# Mutating a minibinder against a Rho-binding antiterminator

The target was the Rho-binding antiterminator from Marinobacter.

Target sequence: MPNFPSTPSATASYSVQGMLQEYLGSGQLTEVVYRDSAGQICTVHDVIRELCSRAGQDFLLLGRGTMLPLDHVITINGRLLAGSTG

Starting binder: QSKEEALKKAYLKMGIFPFKLIIGGKTYNFLFTKNPEPELKELIRILRENGLSEKQIRRDVRTVRMIVREELKNN

Modelled complex:
């Protein structure tokens, strides 16, 4: 159970949004580790294009078109996101 | 519960951690055990082939090694 957010929107006061500004639109290849919908751990290497919000939920849009729910992301370039205890 | 979830749970009970790498538009599936080094060697080879620097590879391997240990800790 995450320690926060009950509304995972782009307006949430996470240091995560500050961290993501470093990667958004930069064109740099980024490692993102996440859980897919089946709970399997996945790592993807791609650029992070955009942080999007849909129905109050945040997603990462990756360069190859993948949209990852932000609350499923575990690490970005080895840095744990807030709310992950893994 | 999905078929994938049930399979994942069965693997974990057997001490096997399924892991997916997505790079260069391709998907690679790994079955890590408590001795992850053979699968990590293959992971490293794929990352190097996709142009990652040695620094990036070292970081990625450290992260994967940590996650595998955490996921198999309770088997």

Every structure and every effect on binding described here came from computation, not experiment.

1. K8I changed the binder's first helix, where K8 hydrogen-bonded to the backbone of target G39 and lay near target R35. The predicted outcome was a gain over the starting design, and this variant became the current lead. I8 rested against target Q40, and removing a positive charge near R35 probably relieved repulsion.

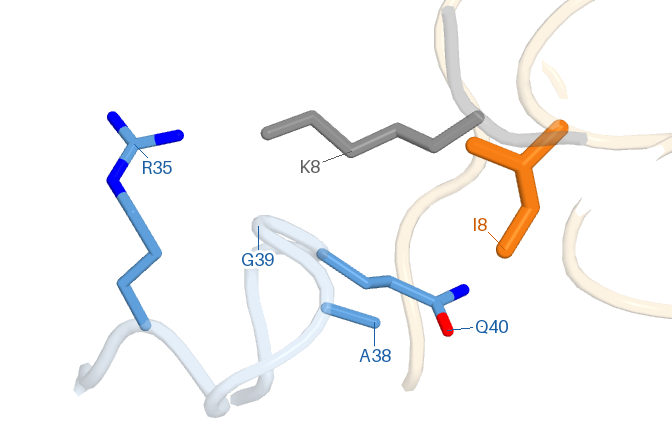
K8I beside target R35, A38, G39 and Q40, with the old side chain gray, the new one orange and target residues blue. Here and below, any dashes link polar atoms that lie close in one sampled model; some don't hold up in repeat predictions, and the text doesn't count them.

2. G25W/R59T replaced a loop glycine that grazed target R64 and a third-helix arginine that hydrogen-bonded to target N77. This variant was expected to bind far less avidly than the current lead. It could not be placed reliably on the target, so no contacts explained the loss, and either mutation could have been responsible.

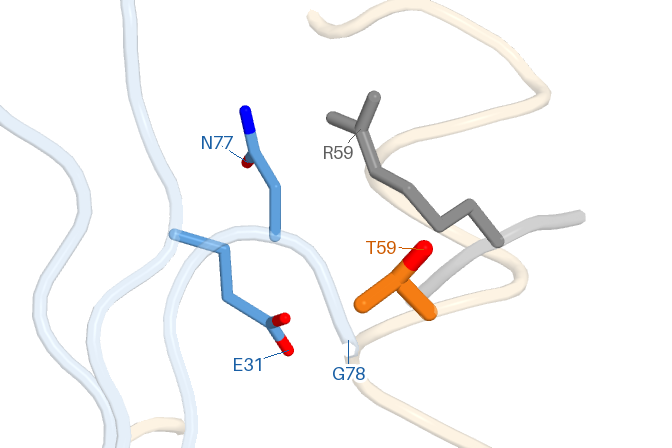
R59T, laid onto the earlier design's pose, with target E31, N77 and G78.

3. R59Q/M66R altered two third-helix residues, which touched target N77 and L80, respectively. Modelled target engagement was reduced relative to the current lead. Q59 hydrogen-bonded to the N77 backbone, while R66 scarcely reached L80. Losing methionine's nonpolar packing or arginine's reach may have outweighed the contacts gained elsewhere.

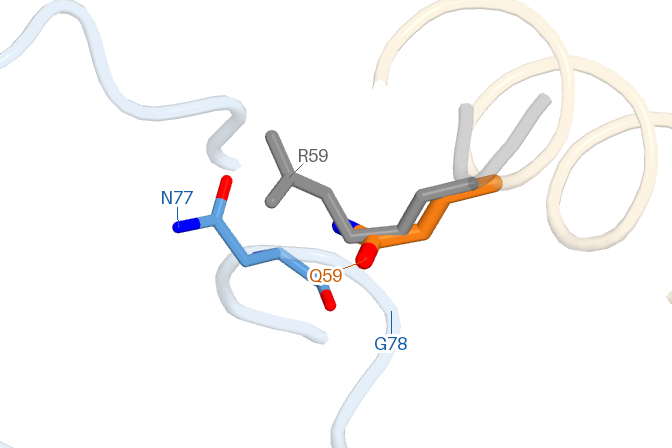
R59Q with target N77 and G78.

4. G24W/R59N changed a loop glycine with no stable contact, along with the arginine bonded to target N77. The pair appeared highly detrimental to predicted binding. W24 met target L29 and made a backbone hydrogen bond with target R64, but N59 lost N77, and binder I67 left target V33. The new loop contacts apparently could not offset a looser third helix.

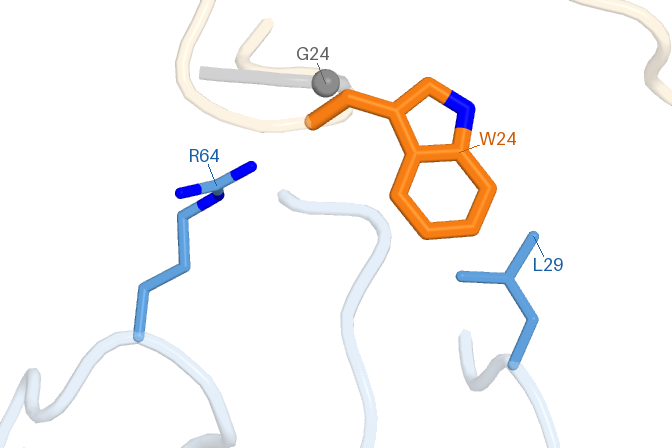
G24W with target L29 and R64.

5. R59L alone exchanged the binder's partner for target N77 for a nonpolar residue. Its computed affinity trailed that of the current lead by a wide margin. No dependable binding arrangement emerged, leaving the cause uncertain, although leucine has neither arginine's length nor its hydrogen-bonding side chain.

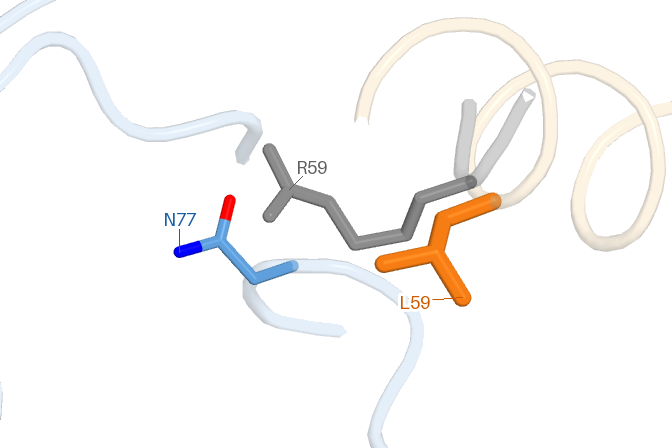
R59L with target N77.

6. E4K/D60Q replaced two acids: E4, in the first helix, had no lasting contact, while D60, in the third, hydrogen-bonded to target H45 and sat against target E31. The predicted result was a large gain, making this the current lead. K4 formed a salt bridge with target D36 and a hydrogen bond with target Q40. Q60 kept H45 and added a backbone hydrogen bond with E31 and packing against target T43. Both mutations plausibly suited the nearby target acids, one adding attraction and the other removing repulsion.

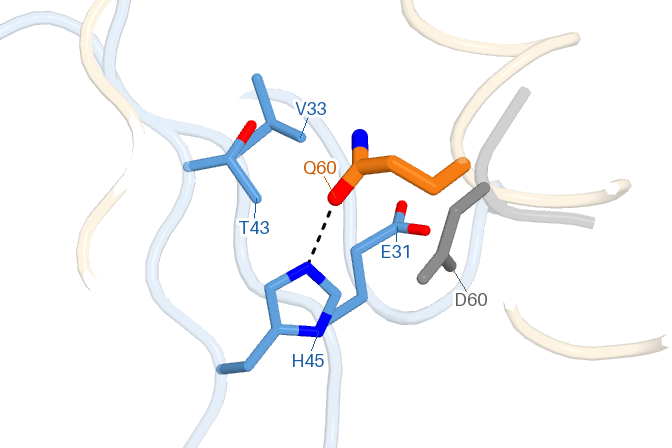
D60Q with target E31, V33, T43 and H45.

7. I23T/L52V shrank a strand residue lying against target H45 and a loop residue lying against target L29. The variant was predicted to bind much more weakly than the current lead. T23 hydrogen-bonded to H45, but V52 made no consistent contact, and binder L47 lost H45. The polar bond seemed a poor trade for nonpolar packing.

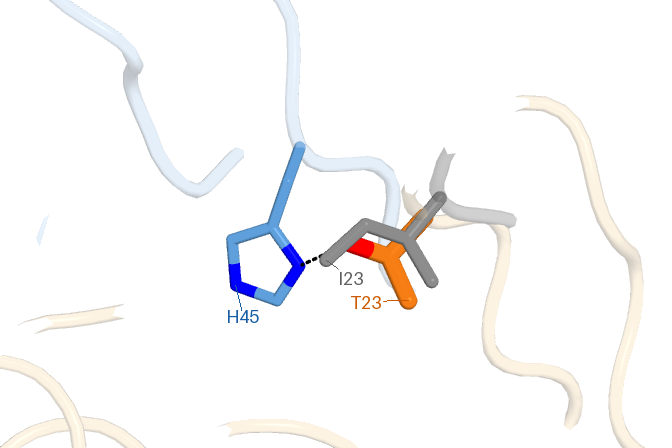
I23T with target H45.

8. A6L/I8K changed A6, which had no regular target partner, and I8, which touched target Q40. Computed engagement fell below that of the current lead. L6 stayed off the interface, and K8 lay against target G39 instead. Given the first variant, the restored lysine was the likelier cause.

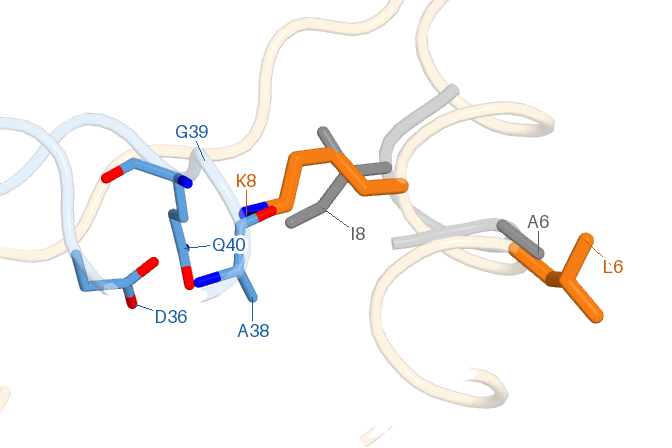
I8K and A6L with target D36, A38, G39 and Q40.

9. G24Y put an aromatic ring in place of the loop glycine, which now brushed target R64. The mutation appeared inconsequential for predicted binding and was not kept. Y24 leaned on target L29, but this extra contact apparently offered little net benefit.

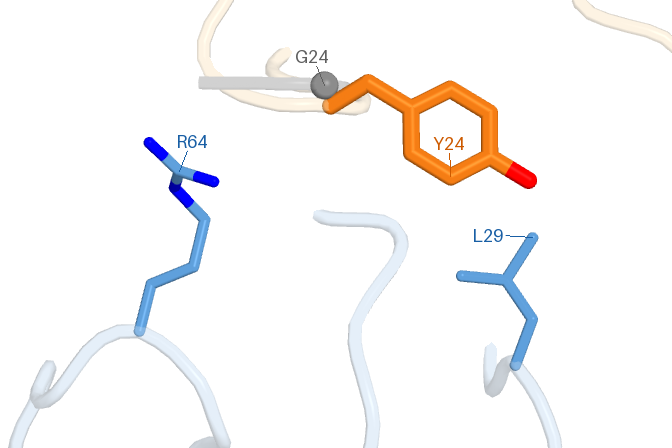
G24Y with target L29 and R64.

10. F17D/L52V altered the strand phenylalanine resting on target I41 and the loop leucine resting on target L29. Predicted affinity fell far short of the current lead's. The variant's placement was too uncertain to read contacts from. A charge beside nonpolar I41 and a shorter side chain at binder position 52 were both plausible liabilities.

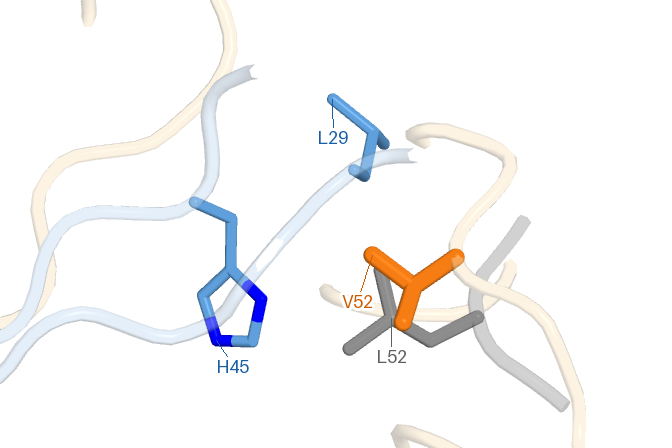
L52V with target L29 and H45.

11. L52M gave the binder a longer, more flexible side chain opposite target L29. Against the current lead, the computed outcome was a loss. M52 settled against target H45 instead, and binder Q60 lost its backbone hydrogen bond with target E31. Leucine's shape, beyond its hydrophobicity, seemed to matter.

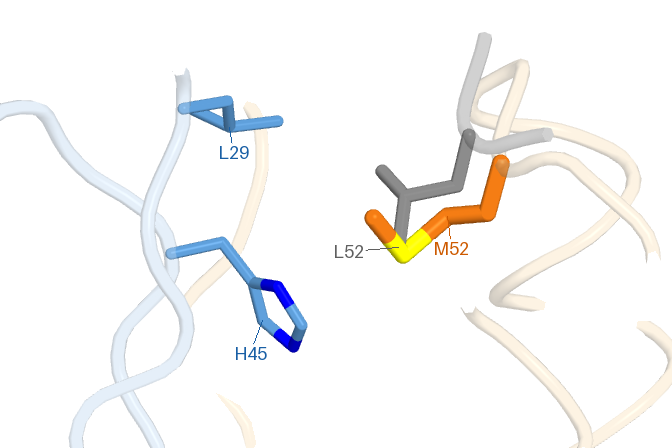
L52M with target L29 and H45.

12. I23V trimmed one carbon from the strand residue touching target H45. The variant was expected to bind about as avidly as the current lead, which stayed in place. V23 retained H45, and binder L52 reached it too, suggesting that a smaller nonpolar residue sufficed.

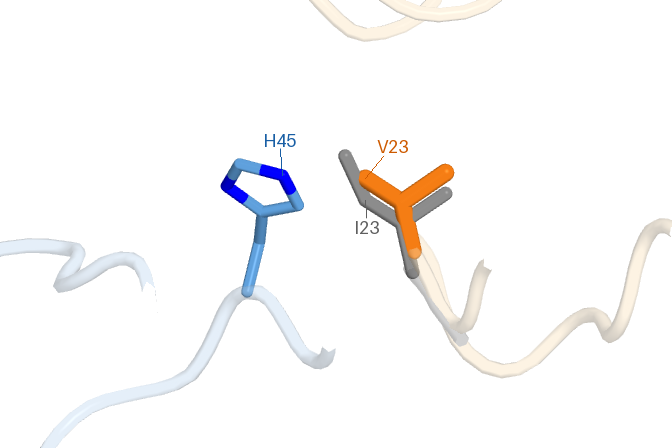
I23V with target H45.

13. E5Q/Q60H changed E5, a first-helix residue against target A38, and Q60, which contacted target E31, T43 and H45. Predicted engagement was lower than for the current lead. Q5 added a hydrogen bond to the backbone of target S37. H60 hydrogen-bonded to E31 but no longer to H45, a possible source of the decline.

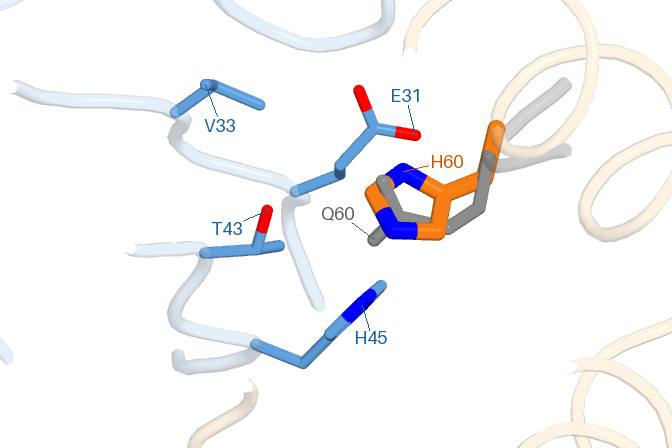
Q60H with target E31, V33, T43 and H45.

14. I8W/I22L replaced I8, next to target Q40, and I22, which touched target V44 and paired its backbone with target T43 and H45. Together they appeared detrimental to modelled binding. L22 preserved those strand contacts, whereas W8 moved to target G39 and binder K4 lost target A38. Tryptophan's bulk may have disturbed the first helix, though neither mutation was tested alone.

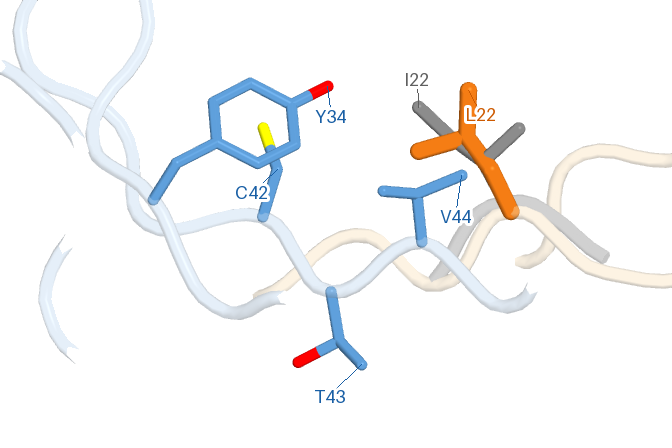
I22L with target Y34, C42, T43 and V44.

15. Q60H by itself replaced the glutamine spanning target E31, T43 and H45. Its predicted affinity lagged far behind the current lead's. H60 again bonded to E31 but not H45, and binder F19 lost T43. The rigid ring probably could not bridge the site as glutamine did, and the comparison suggested that E5Q had softened the earlier loss.

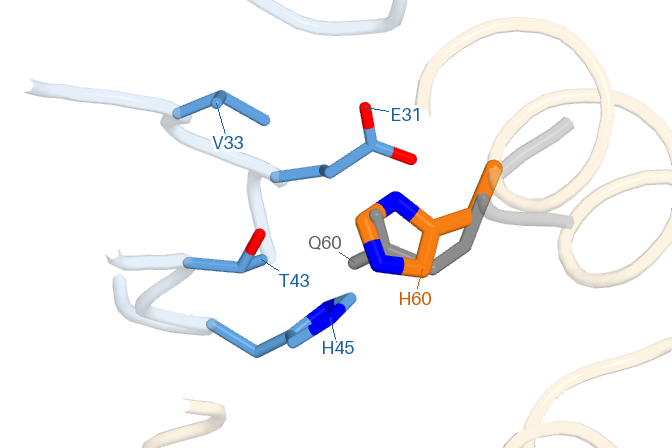
Q60H with target E31, V33, T43 and H45.

16. L21R/L52H put polar residues in place of leucines that touched target T43 and L29, respectively. The computed outcome was a heavy loss relative to the current lead. R21 formed a salt bridge with target E31, but H52 found no steady partner, and binder I22 lost target V44 and its backbone bond to target H45. The new charge pair apparently could not repay weakened strand pairing and packing.

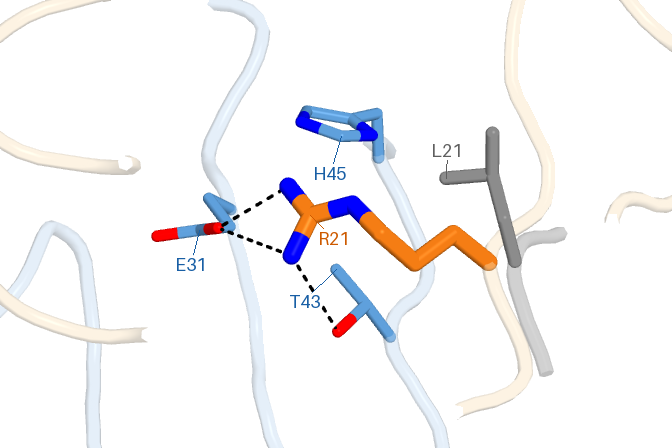
L21R with target E31, T43 and H45.

17. F19L/G24D changed a strand residue lying on target I41 and T43, and the loop glycine near target R64. This variant was predicted to bind more avidly than the current lead and replaced it. D24 formed a salt bridge with R64, while L19 only skimmed target Q40, I41 and T43. The charge pair offered a plausible explanation, but the two mutations were not separated.

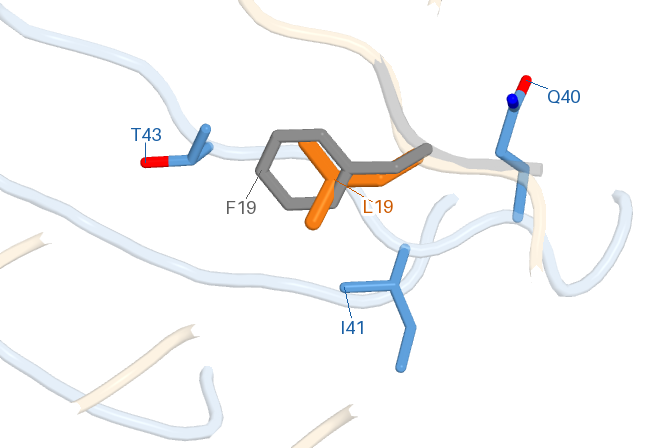
F19L with target Q40, I41 and T43.

18. I8L substituted an isomer for the isoleucine now touching target A38 and Q40. Computed affinity roughly equalled that of the current lead, so I8 stayed. L8 kept both contacts and added target G39, while binder K4 lost its hydrogen bond to Q40, changes that may have cancelled out.

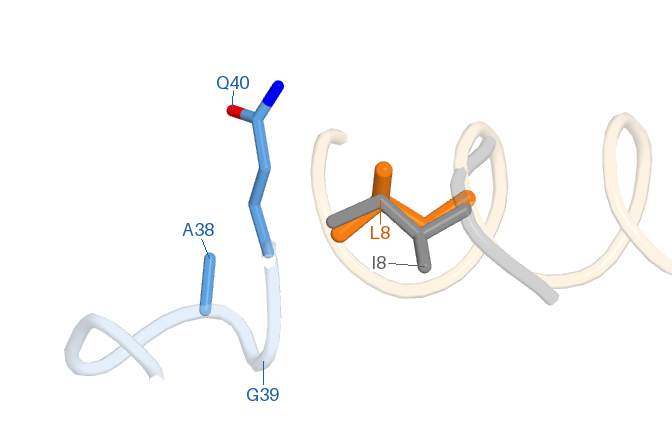
I8L with target A38, G39 and Q40.

The best design overall was variant 17, which carried E4K/I8/F19L/G24D/D60Q, its I8 coming from K8I. It was predicted to bind far better than the starting design, with a confidently modelled interface.

Final binder: QSKKEALIKAYLKMGIFPLKLIIDGKTYNFLFTKNPEPELKELIRILRENGLSEKQIRRQVRTVRMIVREELKNN

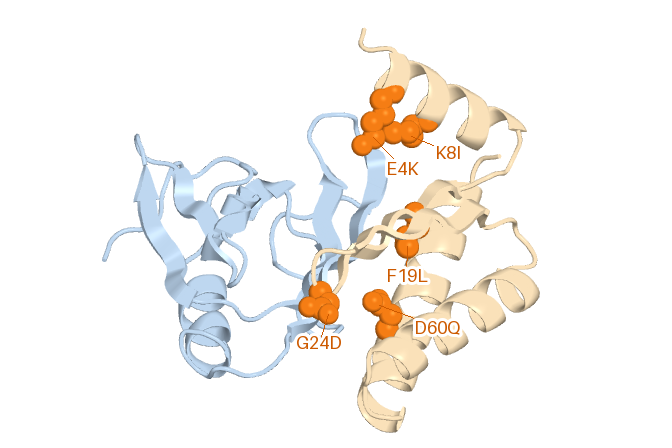
The final complex, with the target pale blue, the binder pale orange and side chains that differ from the start as orange spheres.

The predictions favored a binder whose strand paired, through the backbones of K20 and I22, with target I41, T43 and H45. Nonpolar binder residues surrounded this pairing: F17 and I67 on target I41, L21 on target T43, isoleucine or valine at position 23 on target H45, and L52 on target L29. Isoleucine or leucine suited binder position 8.

Around that core, the favored design matched the target's charges, with binder K4, D24 and E71 facing target D36, R64 and R35, respectively. It also kept long hydrogen-bonding side chains: R59 for target N77, and Q60 between target E31 and H45.

The predictions argued against like charges near target R35 or E31, histidine at binder position 60, and new contacts gained at the expense of strand pairing. Every variant that replaced binder L52 or R59 was predicted to bind less well.